# Designing an antibody against the helical face of an HPr phosphocarrier protein

The target is an HPr family phosphocarrier protein from Alphaproteobacteria, possibly one domain of a longer chain. HPr proteins are small phosphate carriers, best known from bacterial sugar uptake. The binder is an antibody Fv, a heavy-chain and a light-chain variable domain.

Target sequence: MVLKCDLEIINEKGLHARASAKFVEIVEQHDSEVEVSFDGLTVAGDSIMGLLTLAASMGSIISLEIFGDDAKELKLALETLVAEKFYEES

Starting antibody, heavy-chain then light-chain: VH: QVQLQQPGAELVQPGTSVRLSCKASGYPFILYYMHWVKQRPGQGLEWIGEIFPILDKANYNEKFKTKATLTVDKSSSTAYMQLSSLTSEDSAVYYCTRRGIRGRALGYWGQGTLVTVSA VL: DIQMTQSPASLSASVGETVTITCRASGNIRNRLAWYQQKQGKSPQLLVYNAKNLADGVPSRFSGSESGTQYSLKINSLQPEDFGSYYCQHSSGGRWTFGSGTKLELK

Backbone model:
């Protein structure tokens, strides 16, 4: 199963080290793989260093492509994480 | 700090039901599967099932599909397992456990609830 | 369903010895295999995930390896705190299955 979605980064610090670590933590809970794209660059969703290289700041729209049997569950978890500002206060 | 709080013991009568609780703290409860594991005295570990709180969706080991019912209360960050039609075979320690930070593995464990089904 | 065969069921060893515990899967589990330690009267603790990766805080004397469908946990230079029970567990295909366990006892 392949799912696609776009997520807007809404936390003030954007996709910085702590946010990227939370993102990877959720991806690693699942059997599916994620590719994350921003500004012409595509990285693995299970790589903190990869996510950091995107330099996705507040207001950025990142594109996800999710592959695997539990892709629906993973998509929903990642959508929730980003919508909740990575559980950061701002 | 991730914590999973379980009551230490439950003494129950055969033929009744019991609902075991697992109070979670220190992480975003709805983003993580909660698992339940059975261990009879002196025996190994048996996987009962898992529940994903966002979807309120449980998956069960076929052996336990009619014995156990998994639910969550999102507002209190608490997972529940109800065991029905209790027999002496159900006397065991029951753990709640959450998937770890890395990989598909069970990284955080409650202290377990000892269920004793009296004769 | 994929079966996990864990051996040995019990093992006696002295402090300072090196021991190996094995689990064999009946099919491909894509290295979705974990190892747990359980000390008497305590909850299990994760040692290894994805066949080879040590969980945080686990001493480097523990190591996991794989060859085909056989998975091994090696404990170099046993310490007194290493005695207890060990379980493998696969999580491939939406099913979670524990091995039968290995009791590691002081000789």
């Amino acid at each position: 199963m392949v799912l696609k979605c776009d997520l807007e980064i809404i936390n003030e610090k954007g996709l910085h080290a702590r946010a990227s670590a939370k993102f990877v933590e959720i991806v690693e809970q699942h059997d599916s793989e994620v590719e994350v794209s921003f500004d012409g660059l595509t990285v693995a969703g299970d790589s903190i260093m990869g996510l950091l290289t995107l330099a996705a700041s507040m207001g950025s729209i990142i594109s996800l492509e999710i592959f695997g049997d539990d892709a629906k569950e993973l998509k929903l978890a990642l959508e929730t994480l980003v919508a909740e500002k990575f559980y950061e206060e701002s | 700090q991730v914590q999973l709080q379980q009551p230490g013991a439950e003494l129950v009568q055969p033929g009744t039901s019991v609902r075991l609780s697992c109070k979670a703290s220190g992480y975003p409860f709805i983003l993580y599967y909660m698992h339940w594991v059975k261990q009879r005295p002196g025996q190994g570990l048996e996987w009962i099932g898992e529940i994903f709180p966002i979807l309120d969706k449980a998956n069960y080991n076929e052996k336990f599909k009619t014995k156990a019912t998994l639910t969550v209360d999102k507002s209190s960050s608490t997972a529940y397992m109800q065991l029905s039609s209790l027999t002496s075979e159900d006397s065991a320690v029951y753990y709640c456990t959450r998937r770890g930070i890395r990989g598909r593995a069970l990284g955080y464990w409650g202290q377990g609830t000892l269920v004793t089904v009296s004769a | 369903d994929i079966q996990m065969t864990q051996s040995p069921a019990s093992l006696s060893a002295s402090v300072g010895e090196t021991v190996t515990i094995t689990c064999r899967a009946s099919g491909n589990i894509r290295n979705r295999l974990a190892w747990y330690q359980q000390k008497q009267g305590k909850s299990p603790q994760l040692l290894v995930y994805n066949a080879k990766n040590l969980a945080d805080g686990v001493p480097s004397r523990f190591s996991g390896s794989e060859s085909g469908t056989q998975y091994s946990l090696k404990i170099n230079s046993l310490q007194p705190e290493d005695f207890g029970s060990y379980y493998c567990q696969h999580s491939s295909g939406g099913r979670w299955t524990f091995g039968s366990g290995t009791k590691l006892e002081l000789k």

Antibody residues are numbered sequentially along each chain as shown.

The site has two characters. One part is greasy: I26, L76, A77, T80 and L81 on target helices, with Y87 on a loop nearby. The other is polar and mostly acidic: E25, E28 and Q29 on a helix, H30 and D31 on a loop, and E73 on another helix. In the starting design, heavy-chain L31 and I54 cover greasy ground, while heavy-chain K57 and R98 and light-chain R30 and R32 pair with acids.

Every structure here is a prediction, and every verdict on binding is computed from such predictions, not measured; whether any of these antibodies really binds is unknown. Each mutant is compared with the baseline, the most favored design up to that point, and replaces it only if the calculation prefers it.

## Light-chain R30->S

Light-chain R30, in CDR-L1, forms a salt bridge with target D31. The mutation swaps its long, charged side chain for a short, neutral one.

The calculation sees little difference, and the baseline stays. S30 has no steady contact with the target. Light-chain R32 also pairs with D31, which may be why losing one of two arginines costs so little.

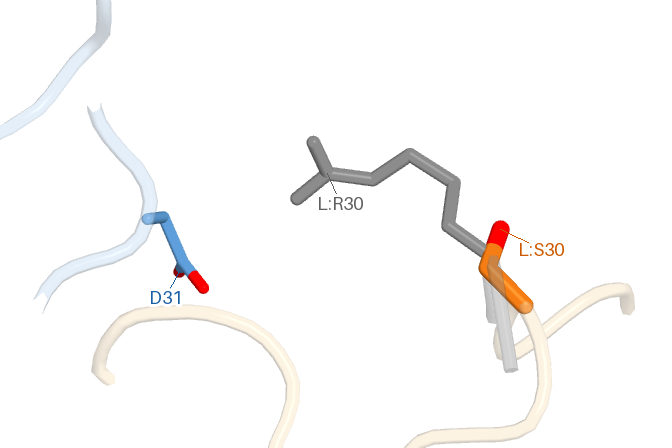
Light-chain R30->S beside target D31, with the old side chain in gray, the new one in orange and the target in blue. Only one of the repeated predictions is pictured each time, with dashes for its possible hydrogen bonds; some don't hold up in repeat predictions, and the text doesn't count them.

## Heavy-chain L55->F

Heavy-chain L55, in CDR-H2, rests against target E73 and L76. Phenylalanine keeps the position greasy but adds a bulky aromatic ring.

This mutant underperforms the baseline in silico and is set aside. F55 reaches K72 as well as E73 and L76, yet neighboring K57 loses its salt bridge with E73, and I54 trades A77 for T80. The larger ring probably disturbs its neighbors more than its extra contact repays.

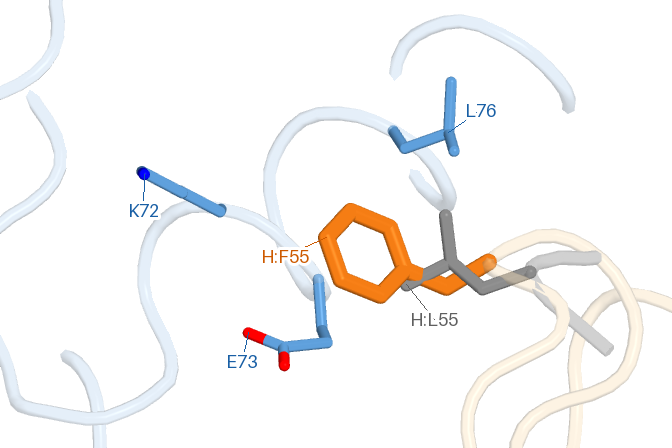
Heavy-chain L55->F near target K72, E73 and L76.

## Heavy-chain I54->V / light-chain R32->H

Two mutations arrive together. Heavy-chain I54, in CDR-H2, sits against target L76 and A77, and valine is slightly smaller. Light-chain R32, in CDR-L1, has a salt bridge with target D31, and histidine is a shorter, weaker base.

Predicted binding is weaker, so the baseline is kept. V54 still meets L76 but loses A77, and H32 keeps only a hydrogen bond to D31. Both changes trim contacts, and the pairing cannot show which matters more.

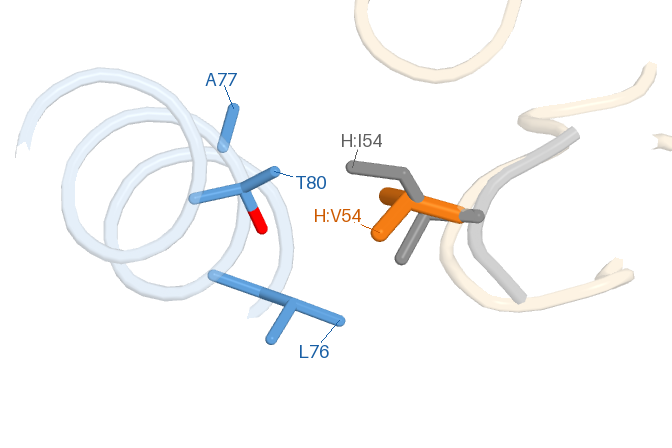
Heavy-chain I54->V near target L76, A77 and T80.

## Heavy-chain G100->S

Heavy-chain G100, in CDR-H3, has no side chain; its backbone hydrogen-bonds to target Q29. Serine adds a small polar group.

The calculation disfavors the mutant, and the baseline stands. S100 only grazes Q29, the backbone bond is gone, and heavy-chain R104 loses both its contact with H30 and its salt bridge with D70. Even a small side chain may be enough to shift this loop.

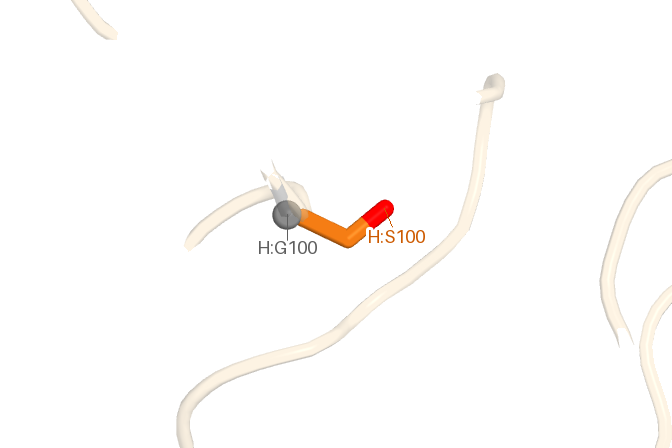
Heavy-chain G100->S, with no target residue close enough to be drawn.

## Heavy-chain R102->Y

Heavy-chain R102, in CDR-H3, lies at the edge of target E28 with only slight contact. Tyrosine replaces its positive charge with a neutral aromatic ring.

Predicted binding is about the same, so the mutation is not carried forward. Y102 touches E28 as lightly as before, although the backbone bond from G100 to Q29 disappears. With so little contact to lose at position 102, a small effect is unsurprising.

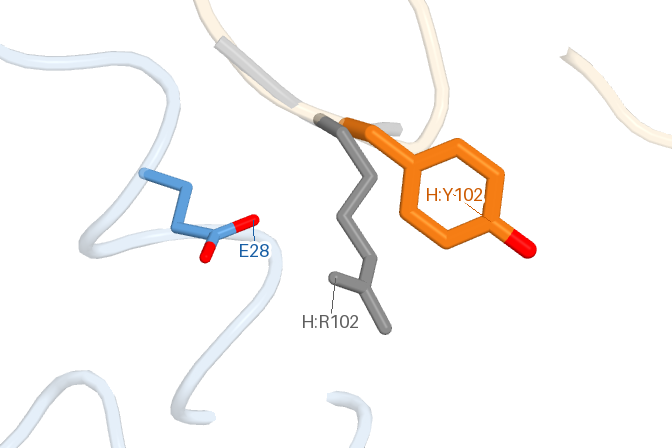
Heavy-chain R102->Y beside target E28.

## Heavy-chain G103->H

Heavy-chain G103, in CDR-H3, skims target E28 and Q29. Histidine puts a sizeable ring where there was no side chain.

The mutant comes out weaker in the prediction, and the baseline remains. H103 makes no more of E28 and Q29 than glycine did. Nearby, R102 settles against E28 while R104 leaves H30. This mixed exchange does not clearly explain the result.

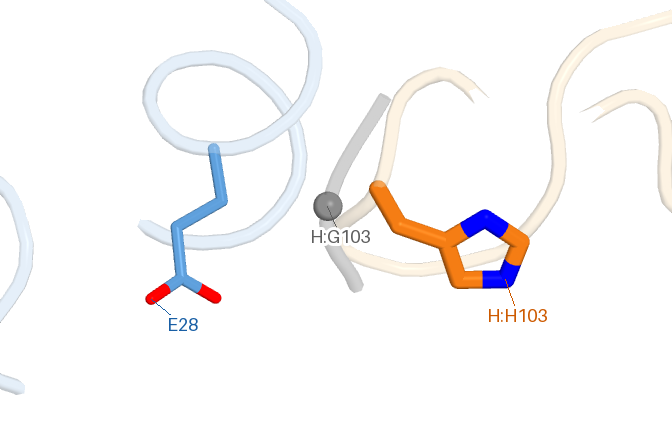
Heavy-chain G103->H near target E28.

## Heavy-chain I54->F

Position 54 returns, this time alone. Heavy-chain I54 still covers target L76 and A77, and phenylalanine is larger and flatter than isoleucine.

This is a large loss in silico, and the baseline is unchanged. The prediction no longer places the antibody on the target with confidence, so F54 has no contacts worth interpreting. Its greater bulk is a plausible cause, since greasiness is retained.

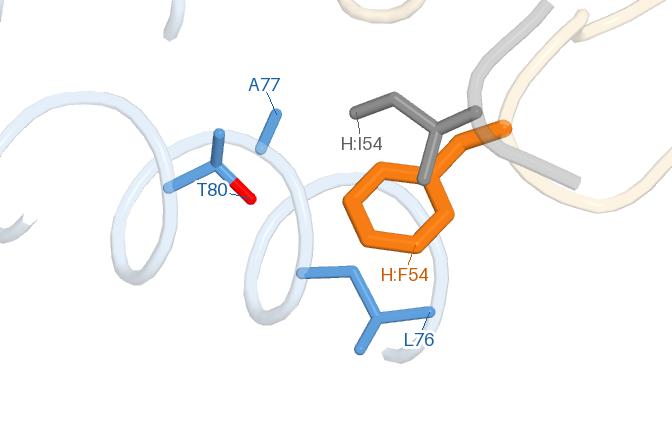
Heavy-chain I54->F near target L76, A77 and T80.

## Heavy-chain R99->F

Heavy-chain R99, in CDR-H3, uses its side chain to hydrogen-bond to the backbone of target Q29. Phenylalanine gives up that charge and hydrogen bonding for an aromatic surface.

The mutant outperforms the baseline in silico and becomes the new baseline. F99 lies across E25, E28 and Q29, and the backbones of heavy-chain L31 and Y33 now hydrogen-bond to Q29. Some contacts go: I54 with A77, the G100 backbone bond, and I101 with E25. Broader contact at position 99 probably helps.

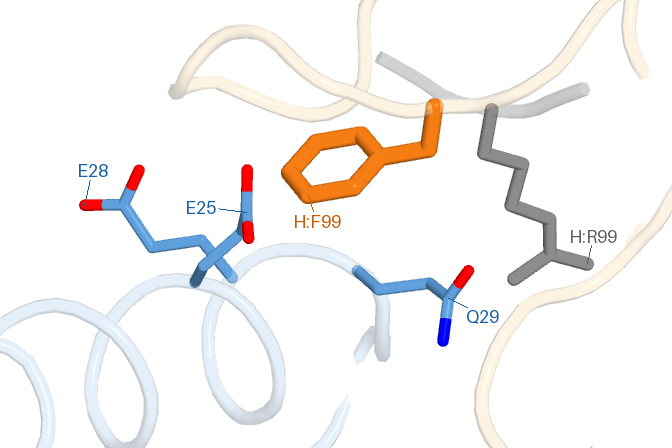
Heavy-chain R99->F near target E25, E28 and Q29.

## Heavy-chain L31->K

Heavy-chain L31, in CDR-H1, sits among target I26, A77, T80, L81 and Y87, while its backbone bonds to Q29. Lysine is longer and positively charged.

Predicted binding is far weaker, and the mutation is dropped. The model finds no trustworthy placement for this antibody, so there are no new contacts to read. A likely reason is that a charged group is poorly suited to such greasy surroundings.

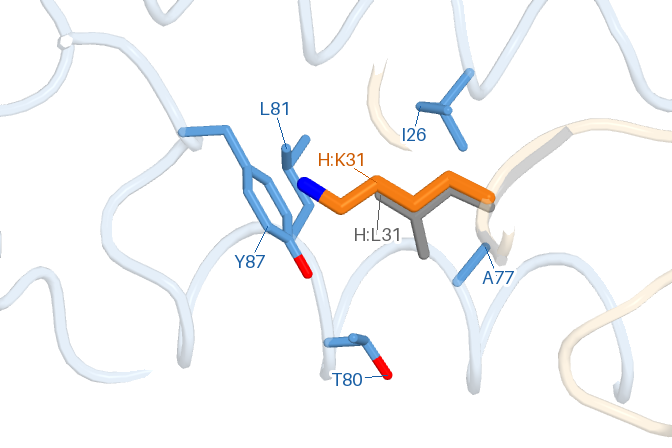
Heavy-chain L31->K laid onto the earlier design's pose, near target I26, A77, T80, L81 and Y87.

## Heavy-chain Y32->L

Heavy-chain Y32, in CDR-H1, touches target E25, I26 and Q29 and hydrogen-bonds to E25. Leucine is greasy too, but has no hydroxyl group or ring.

The calculation strongly disfavors the change, and the baseline holds. L32 keeps I26 and Q29 but loses E25 altogether; heavy-chain F99 also leaves E25, and R102 leaves E28. Leucine cannot replace tyrosine's hydrogen bond, which probably accounts for part of the drop.

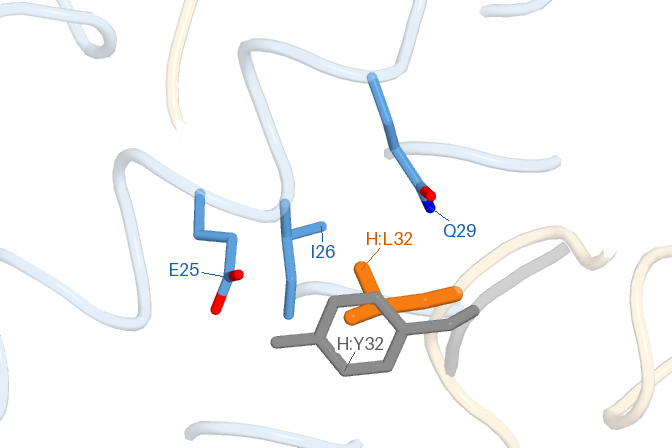
Heavy-chain Y32->L near target E25, I26 and Q29.

## Heavy-chain R98->F

Heavy-chain R98, in CDR-H3, forms a salt bridge with target E25. Phenylalanine is bulky but uncharged.

The mutant falls far below the baseline in silico and is not kept. F98 finds no steady partner on the target. Heavy-chain Y33 swings from Q29 to D70 and E73, and L55 gains K72 while I54 loses T80. The simplest inference is that E25 misses its positive partner.

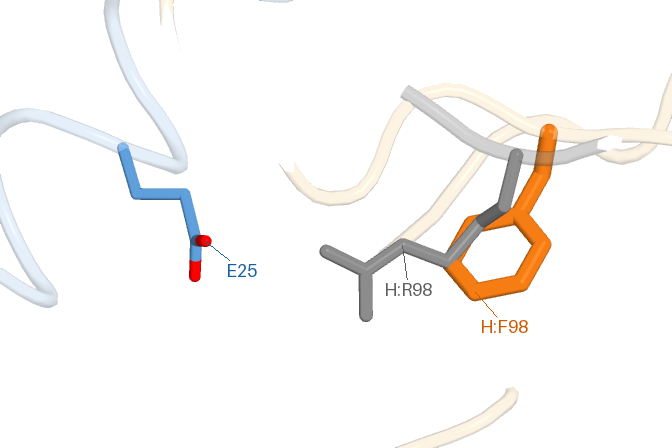
Heavy-chain R98->F beside target E25.

## Heavy-chain R102->V

In the current baseline, heavy-chain R102 is more engaged than at the start, with a salt bridge to target E28. Valine is short and uncharged.

Predicted binding is weaker, and R102 stays. V102 still touches E28, but without the salt bridge; the backbone bond from G103 to E28 and the contact between Y32 and Q29 also vanish. Losing the charge pair is a reasonable explanation, and it fits the milder result for tyrosine, tried when that pair was absent.

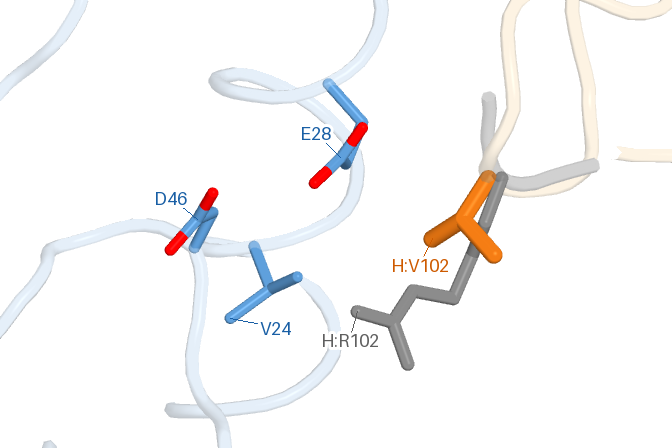
Heavy-chain R102->V near target V24, E28 and D46.

## Heavy-chain R98->L

The salt bridge between heavy-chain R98 and target E25 is tested again, now with leucine, which is greasy, uncharged and smaller than phenylalanine.

This version also underperforms in silico, though less severely than F98, and the baseline is retained. L98 has no steady target contact. The L31 backbone bond to Q29 is lost, as are the contacts of Y33 with Q29 and F99 with E25. Again, the missing charge is the likeliest culprit.

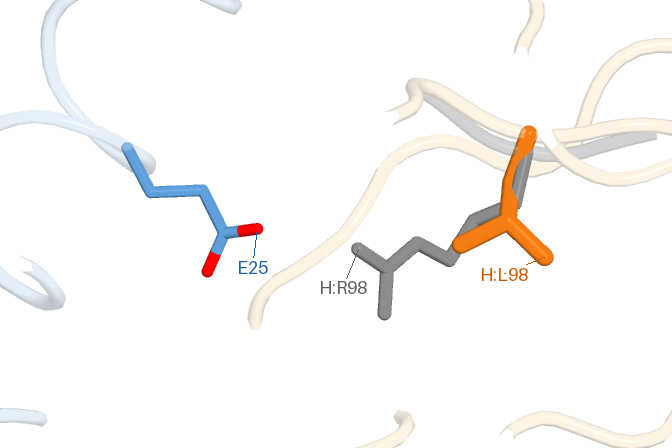
Heavy-chain R98->L beside target E25.

## Heavy-chain I101->P

Heavy-chain I101, in CDR-H3, has no steady contact with the target in the current baseline. Proline is a compact residue that restricts the backbone.

The calculation favors this mutant, which becomes the new baseline. P101 just brushes E25 and E28, while Y32 loses Q29 and R104 loses D31. The contacts do not explain the gain; a stiffer loop is possible, but the model does not establish it.

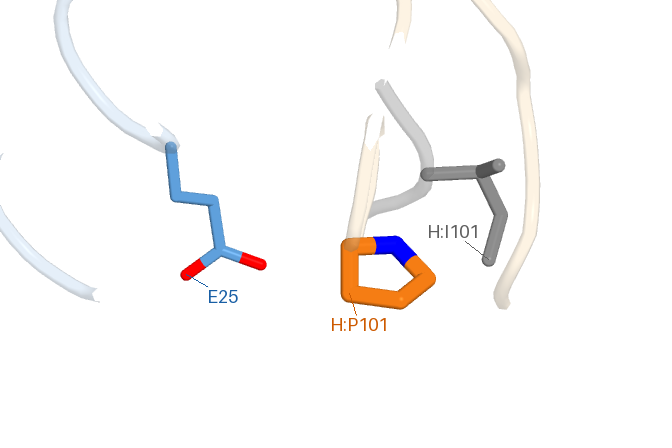
Heavy-chain I101->P near target E25.

## Heavy-chain F99->K / light-chain G94->S

Two mutations are combined. Heavy-chain F99 covers target E25, E28 and Q29, and lysine exchanges its ring for a flexible, positive chain. Light-chain G94, in CDR-L3, bonds through its backbone to target D31, and serine adds a small polar side chain.

Predicted binding is stronger, and the pair is carried forward. K99 hydrogen-bonds to the backbone of E25 and still lies against E28 and Q29, while S94 has no steady contact. Heavy-chain R104 moves from D31 to Q29, and light-chain R30 pairs with D31. Lysine suits an acidic patch, but the gain cannot be assigned to either mutation alone.

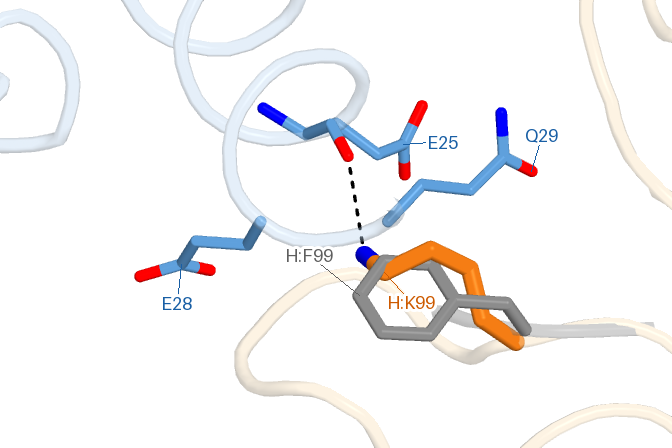
Heavy-chain F99->K near target E25, E28 and Q29.

## Heavy-chain Y33->R

Heavy-chain Y33, in CDR-H1, rests on target Q29 and bonds to it through its backbone. Arginine brings a longer, positively charged side chain.

The prediction barely separates the two, so Y33 stays. R33 keeps both Q29 contacts and adds a hydrogen bond to H30 and a salt bridge with E73. Meanwhile, heavy-chain R104 loses Q29 and light-chain R30 loses D31. These gains and losses may roughly cancel.

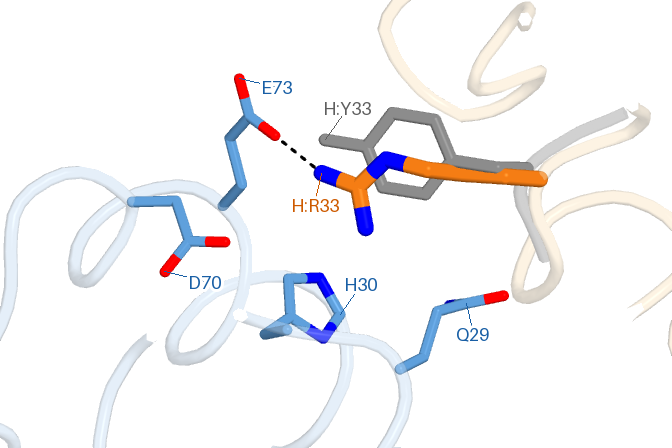
Heavy-chain Y33->R near target Q29, H30, D70 and E73.

## The final design

The overall best carries heavy-chain R99->K and I101->P with light-chain G94->S. The calculation favors it over the starting antibody by a large margin.

Final antibody, heavy-chain then light-chain: VH: QVQLQQPGAELVQPGTSVRLSCKASGYPFILYYMHWVKQRPGQGLEWIGEIFPILDKANYNEKFKTKATLTVDKSSSTAYMQLSSLTSEDSAVYYCTRKGPRGRALGYWGQGTLVTVSA VL: DIQMTQSPASLSASVGETVTITCRASGNIRNRLAWYQQKQGKSPQLLVYNAKNLADGVPSRFSGSESGTQYSLKINSLQPEDFGSYYCQHSSGSRWTFGSGTKLELK

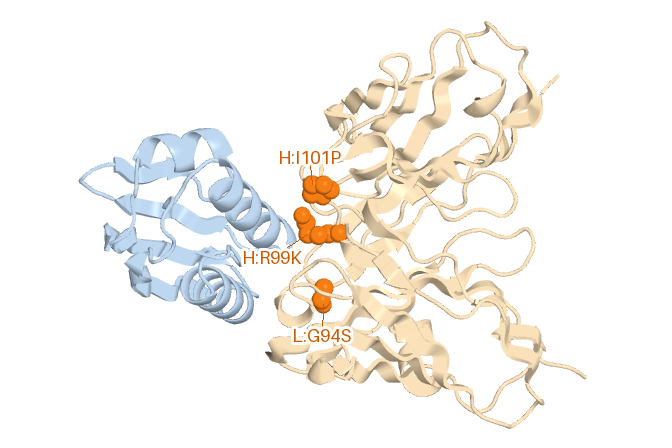
The whole complex, with the target in pale blue, the antibody in pale orange and the side chains that differ from the start as orange spheres.

## What this target wants from a binder

The predictions favor a binder that matches both characters of the site. Against the greasy part, around target A77, T80, L81 and Y87, heavy-chain position 31 wants a greasy side chain like leucine; lysine there is predicted to be very costly. Position 54 favors isoleucine, with phenylalanine strongly disfavored. Valine also looks worse, but it was tried only alongside a light-chain change. At position 55, leucine is preferred to phenylalanine.

Against the acidic part, heavy-chain R98 is the clearest charge requirement: both uncharged replacements lose the pairing with E25 and score worse. Y32 appears valuable for reaching E25 and I26 together. R102 is worth keeping once it pairs with E28. Position 99 is more forgiving: phenylalanine improves on arginine, and lysine then does well alongside light-chain S94, so charge alone does not decide it.

In CDR-H3, the predictions favor glycine at 100 and 103 over the side chains tried, and proline at 101. Heavy-chain Y33 and light-chain R30 tolerate the single changes tested. Above all, the predictions advise against putting charge into the greasy patch, oversized rings at positions 54 and 55, or uncharged residues opposite E25.